An aspartate in a loop of the target, bacterial 6-carboxy-5,6,7,8-tetrahydropterin synthase, stood out for the run of antibody backbone hydrogen bonds converging on it. Beside it lay helices rich in lysine and glutamate. Every structure, outcome and statement about binding here came from computational prediction rather than measurement.

Target sequence: MGVYEVIVSSRFSARHGVALPGGVMEEPHEHVWVITASFRADELDENGFVIDFTKVQKALNEIVAELEGNDLNKLLANQNGSATAECLAEYLAGKLSQRVGRDVYYVRVSEAPGCSAAFYPTGEGT

Starting antibody Fv: VH: EVQLQQSGPELVKPGASVKISCKASGYNFTSGDMNWMKQSPEKSLEWIGEIDADDDEITDNQKFKAKATLTVDKSSSTAYMQLKSLTSEDSAVYYCARSDLEYWGQGTSVTVSS VL: DIVLTQSPASLAVSLGQRATISCRASESVKGNSINFVQWYQQKPGQPPKVLIYAGSYLNSGVPARFSGSGSGTDFSLNIHPVEEDDIAMYFCQQSRKKPFTFGGGTKLEIK

Antibody residues are marked HC (heavy chain) or LC (light chain), and unmarked residues belong to the target. Numbering is sequential along each chain. A script chose the swaps, and each trial was built on and compared with the running best.

## Trial 1

HC p.Thr30Gly/LC p.Gly31Pro altered CDR-H1 and CDR-L1, where HC Thr30 had grazed Lys58 and LC Gly31 had grazed the loop aspartate, Asp103. The predicted call was no appreciable change in binding, and the starting design remained the running best.

Both new residues kept those faint contacts. HC Ser31 gained a hydrogen bond to Glu62, while HC Arg98 lost its salt bridge to Glu66. The swapped positions were probably too peripheral to matter much.

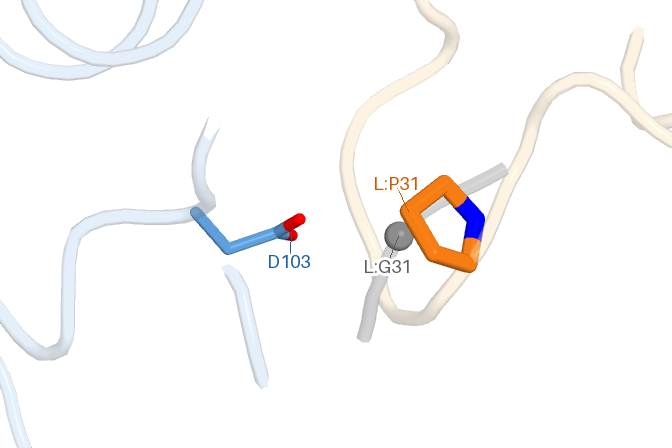
LC p.Gly31Pro near Asp103, with the old side chain gray, the new one orange and target residues blue, as in all close-ups. Throughout, dashed lines are the polar contacts of just the one model drawn; the text counts only contacts that most of the models share.

## Trial 2

HC p.Ser99Arg/LC p.Gly31Asp replaced a CDR-H3 serine that had hydrogen-bonded to Glu62, along with the glycine near Asp103. In the presence of these swaps, predicted binding appeared greatly diminished, and both were discarded.

The variant could not be placed reliably on the target. A long arginine may have been crowded near Lys58 and Arg99, or the new aspartate may have repelled Asp103. The trial did not separate these possibilities.

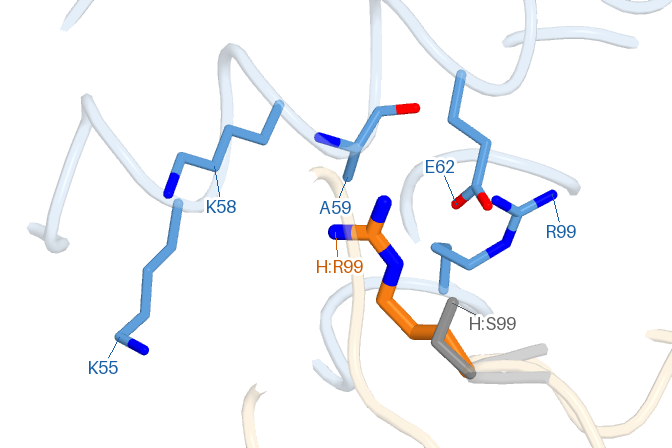
HC p.Ser99Arg overlaid on the earlier pose, with Lys55, Lys58, Glu62 and Arg99.

## Trial 3

LC p.Phe36Asp changed a CDR-L1 ring that had rested against Ser97, Gln98, Gly101, Arg102 and Asp103, where a helix ran into the loop. The modelled interface after this swap was plausibly far less stable, so the starting design stood.

No dependable binding arrangement emerged. Aspartate presumably gave up the ring's broad contact while bringing negative charge close to Asp103.

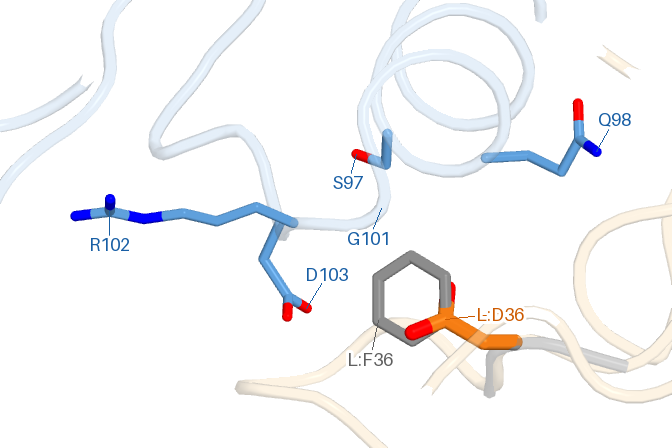
LC p.Phe36Asp overlaid on the earlier pose, with Ser97, Gln98, Gly101, Arg102 and Asp103.

## Trial 4

LC p.Phe36Trp put a larger aromatic in place of the same ring, which had spanned the surface from Ser97 to Asp103. The predicted call was sharply reduced binding, and the swap was dropped.

Again the prediction settled on no trustworthy complex. Aromatic character alone was evidently insufficient, and the fused rings of tryptophan may have been too wide for the space.

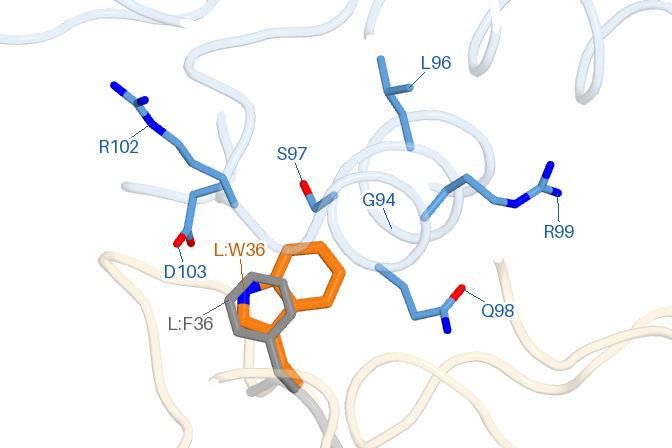
LC p.Phe36Trp overlaid on the earlier pose, with Gly94, Ser97, Gln98, Arg102 and Asp103.

## Trial 5

HC p.Asp55Tyr replaced a CDR-H2 aspartate that had only brushed Lys55. With tyrosine present, computed binding appeared essentially unaffected, and the running best was unchanged.

The ring skimmed Thr54 and Lys58. Hydrogen bonding to Glu62 passed from HC Ser99 to HC Ser31. The position probably sat far enough out to accept bulk without profiting from it.

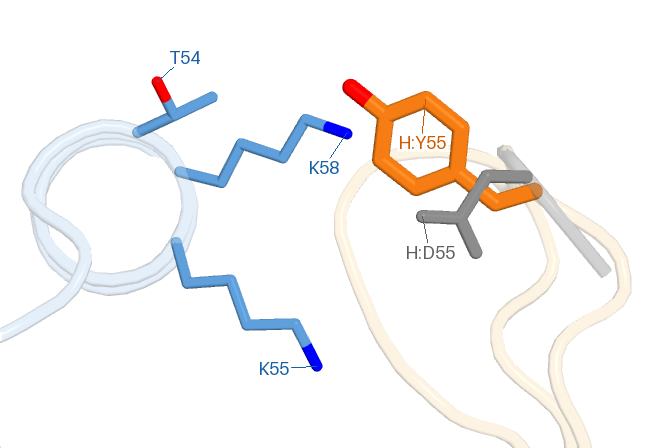
HC p.Asp55Tyr with Thr54, Lys55 and Lys58.

## Trial 6

LC p.Phe36Tyr added a hydroxyl to the ring lying against Ser97, Gln98 and the Gly101 to Asp103 loop. The predicted interface was plausibly more stable afterward, and this variant became the running best.

Tyrosine retained the contacts with Ser97, Gln98, Gly101 and Arg102. It added hydrogen bonds to the backbone of Arg102 and Asp103 and to the Asp103 side chain, and HC Ser31 also bonded to Glu62. Together with the aspartate and tryptophan results, this suggested a space sized for a single ring, with polar partners within reach of an uncharged tip.

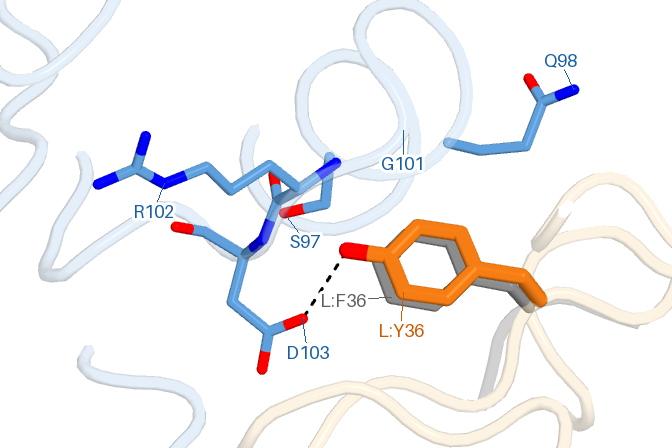
LC p.Phe36Tyr with Ser97, Gln98, Gly101, Arg102 and Asp103.

## Trial 7

HC p.Asp56Gly/LC p.Tyr53Phe paired a CDR-H2 swap with a framework swap. HC Asp56 had made no lasting target contact, whereas LC Tyr53 had lain against Gly94 and Lys95 and hydrogen-bonded to the Tyr91 backbone. The predicted call was enhanced binding, and both swaps were carried forward.

LC Phe53 gave up the hydrogen bond but lay against Tyr91, Gly94 and Lys95, and LC Ala54 came into contact with Gly94. Losing the hydroxyl may have let the ring sit closer to the helix. HC Gly56 remained clear of the target, but an effect on loop shape or charge could not be excluded.

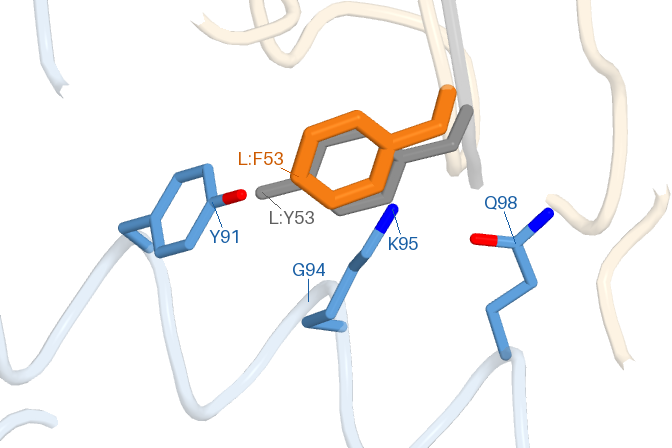
LC p.Tyr53Phe with Tyr91, Gly94, Lys95 and Gln98.

## Trial 8

HC p.Asp54Ser/LC p.Ser60Thr affected a CDR-H2 salt bridge to Lys58 and a CDR-L2 serine that had touched Leu75 and hydrogen-bonded to its backbone. In the presence of the pair, modelled binding appeared about the same, and neither swap was kept.

HC Ser54 only grazed Lys58. LC Thr60 lost the hydrogen bond but touched both Leu75 and Tyr91, and LC Phe53 reached Gln98. The added contact may have offset the polar losses, or those bonds may have contributed little.

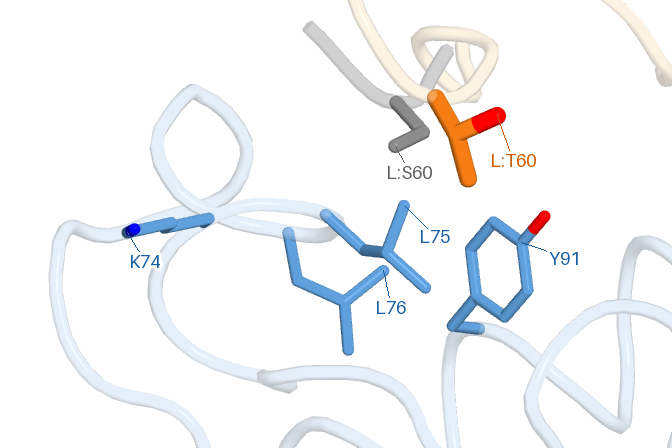
LC p.Ser60Thr with Lys74, Leu75, Leu76 and Tyr91.

## Trial 9

HC p.Thr30Gln/LC p.Tyr57His changed the threonine at the fringe of Lys58 and a CDR-L2 tyrosine that had leaned on Glu90 and Gly94. The computed interface was plausibly as stable as before, leaving the running best in place.

HC Gln30 still scarcely reached Lys58. LC His57 kept Glu90 but not Gly94, and the LC Asn59 backbone gained a hydrogen bond to Asn78. The full tyrosine ring seemed dispensable here.

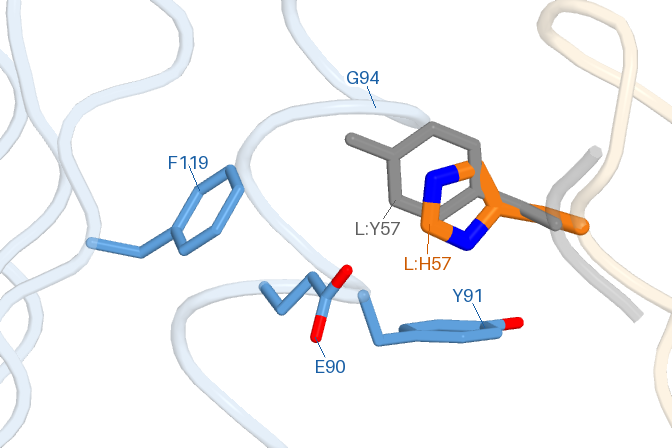
LC p.Tyr57His with Glu90, Tyr91, Gly94 and Phe119.

## Trial 10

HC p.Asp100Arg/LC p.Phe53Leu reversed a CDR-H3 charge and removed a framework ring. HC Asp100 had touched Gln98 and formed a salt bridge with Arg99, while LC Phe53 had covered Tyr91, Gly94 and Lys95. The predicted call was a large loss of binding, and the pair was rejected.

No credible docked structure was obtained. Arginine would have faced the like charges of Lys95 and Arg99, and leucine may have covered the helix less well than a flat ring. Either could have been responsible.

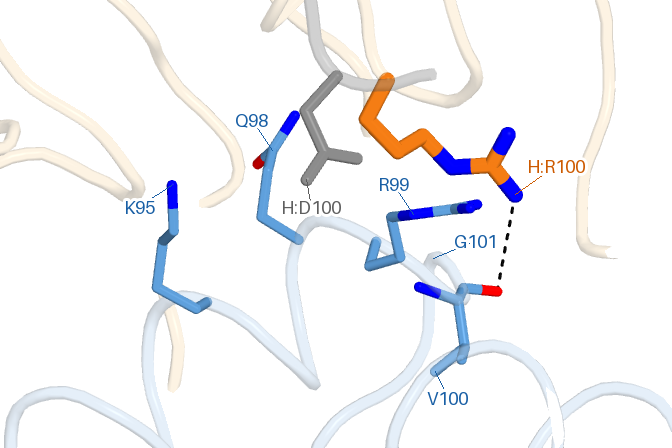
HC p.Asp100Arg with Lys95, Gln98, Arg99, Val100 and Gly101.

## Trial 11

LC p.Ser33Ala/LC p.Tyr57Leu made two positions less polar. LC Ser33, in CDR-L1, had touched Pro121 and Thr122 and hydrogen-bonded to Asp103 and the Pro121 backbone, while LC Tyr57 had contacted Glu90 and Gly94. With these swaps present, predicted binding appeared enhanced, and both entered the running best.

LC Ala33 lost the hydroxyl's bonds but kept its backbone bond to Asp103 and its contact with Pro121 and Thr122. LC Leu57 touched only Glu90. Nonpolar side chains can cost less to strip of water, but the contacts themselves did not explain the gain.

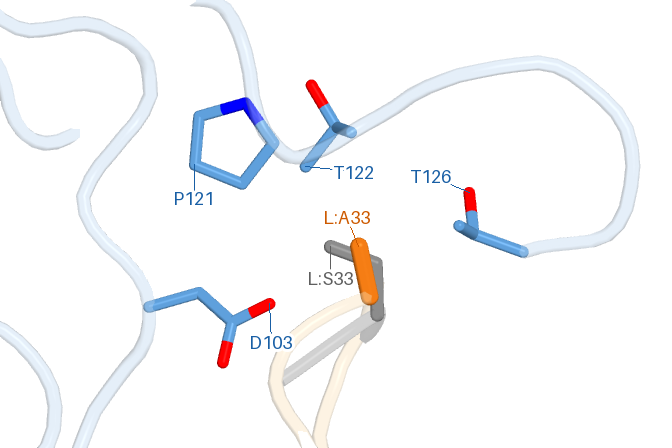
LC p.Ser33Ala with Asp103, Pro121, Thr122 and Thr126.

## Trial 12

HC p.Ser31Asp/LC p.Ser95Gly replaced a CDR-H1 serine that had touched and hydrogen-bonded to Glu62, and a CDR-L3 serine in marginal contact with Gln98. The modelled interface was plausibly more stable, and the variant became the running best.

HC Asp31 stayed against Glu62 without the hydrogen bond, and LC Gly95 made no persistent contact. Elsewhere, HC Tyr103 gained a hydrogen bond to Glu66 and LC Phe53 met Gln98. Since an acid beside Glu62 offered no obvious advantage, the benefit may have been indirect, and neither swap could be credited alone.

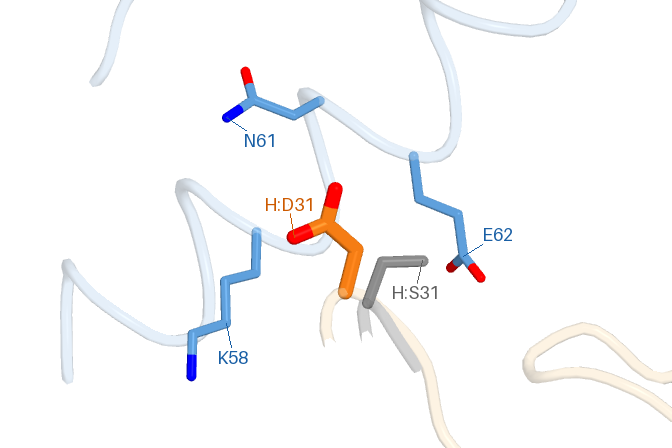
HC p.Ser31Asp with Lys58, Asn61 and Glu62.

## Trial 13

HC p.Asp31Ser/HC p.Asp100Ala removed two acids. HC Asp31 had adjoined Glu62, and HC Asp100 had rested on Arg99, by then without a salt bridge. The predicted call was little or no effect on binding, so both aspartates stayed.

HC Ser31 touched Lys58, HC Ala100 touched Gln98 and Arg99, and HC Arg98 lost some contact with Glu62. Neither negative charge seemed essential. If HC Arg100 had contributed to the loss in trial 10, its bulk or positive charge was a likelier cause than the missing aspartate.

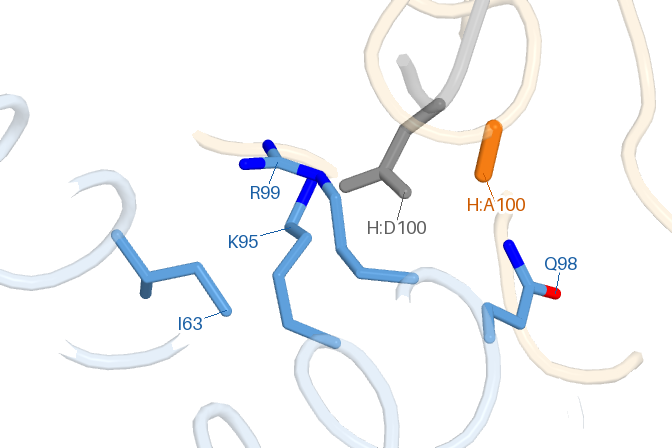
HC p.Asp100Ala with Ile63, Lys95, Gln98 and Arg99.

## Trial 14

LC p.Ala33Ser restored the hydroxyl where alanine had touched Pro121 and Thr122 and bonded to Asp103 through its backbone. In its presence, computed binding appeared unaffected, and alanine was retained.

Serine regained the hydrogen bond to the Pro121 backbone, while LC Leu58 and LC Val62 lost contacts with the Asn78 and Gln79 loop. Either small residue seemed acceptable, which pointed tentatively to LC Leu57 as the source of the gain in trial 11.

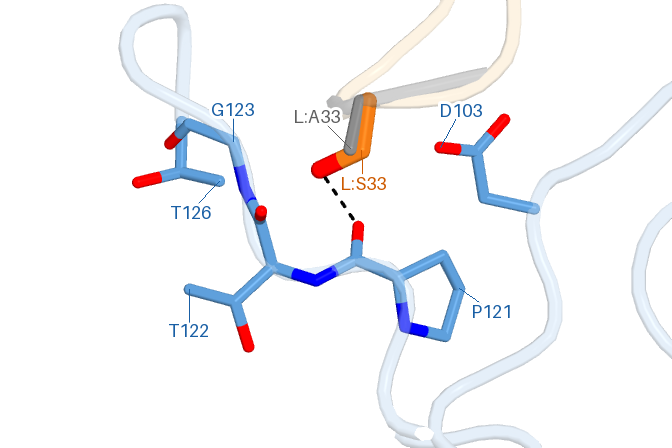
LC p.Ala33Ser with Asp103, Pro121, Thr122, Gly123 and Thr126.

## The resulting design

The best design overall came from trial 12 and carried HC p.Ser31Asp/HC p.Asp56Gly/LC p.Ser33Ala/LC p.Phe36Tyr/LC p.Tyr53Phe/LC p.Tyr57Leu/LC p.Ser95Gly. It was predicted to bind far better than the starting design, with a confidently modelled interface.

Final sequence: VH: EVQLQQSGPELVKPGASVKISCKASGYNFTDGDMNWMKQSPEKSLEWIGEIDADDGEITDNQKFKAKATLTVDKSSSTAYMQLKSLTSEDSAVYYCARSDLEYWGQGTSVTVSS VL: DIVLTQSPASLAVSLGQRATISCRASESVKGNAINYVQWYQQKPGQPPKVLIFAGSLLNSGVPARFSGSGSGTDFSLNIHPVEEDDIAMYFCQQGRKKPFTFGGGTKLEIK

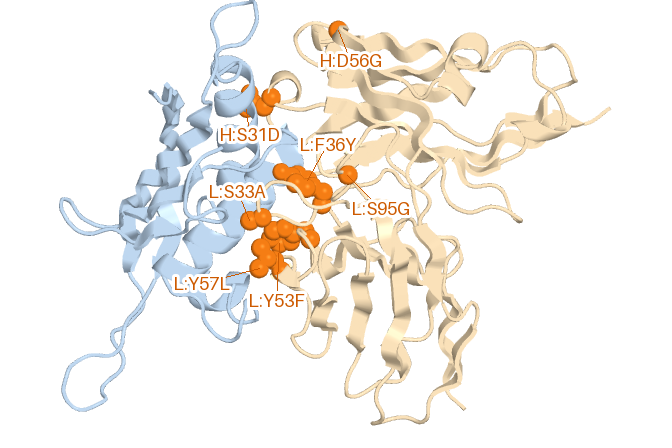
The whole final complex, with the target pale blue, the antibody pale orange and side chains differing from the start as orange spheres.

## What the predictions favored

The clearest preference was for tyrosine at LC 36, with its ring against Ser97 and Gln98 and hydrogen bonds to Arg102 and Asp103. The backbone of LC 32 to 34 also held Asp103, with a small side chain at LC 33. Along the helix from Glu90 to Gln98, the favored design placed phenylalanine at LC 53 and leucine at LC 57, although each had arrived with a second swap.

The heavy chain supplied complementary charge, with CDR-H2 aspartates facing Lys55 and Lys58 and HC Arg98 bridging Glu62 and Glu66. HC 30, 54 and 55 tolerated the swaps tried, and small, acidic or neutral residues suited HC 31 and 100.

The predictions argued against aspartate or tryptophan at LC 36. They also disfavored arginine at HC 99 combined with aspartate at LC 31, and arginine at HC 100 combined with leucine at LC 53.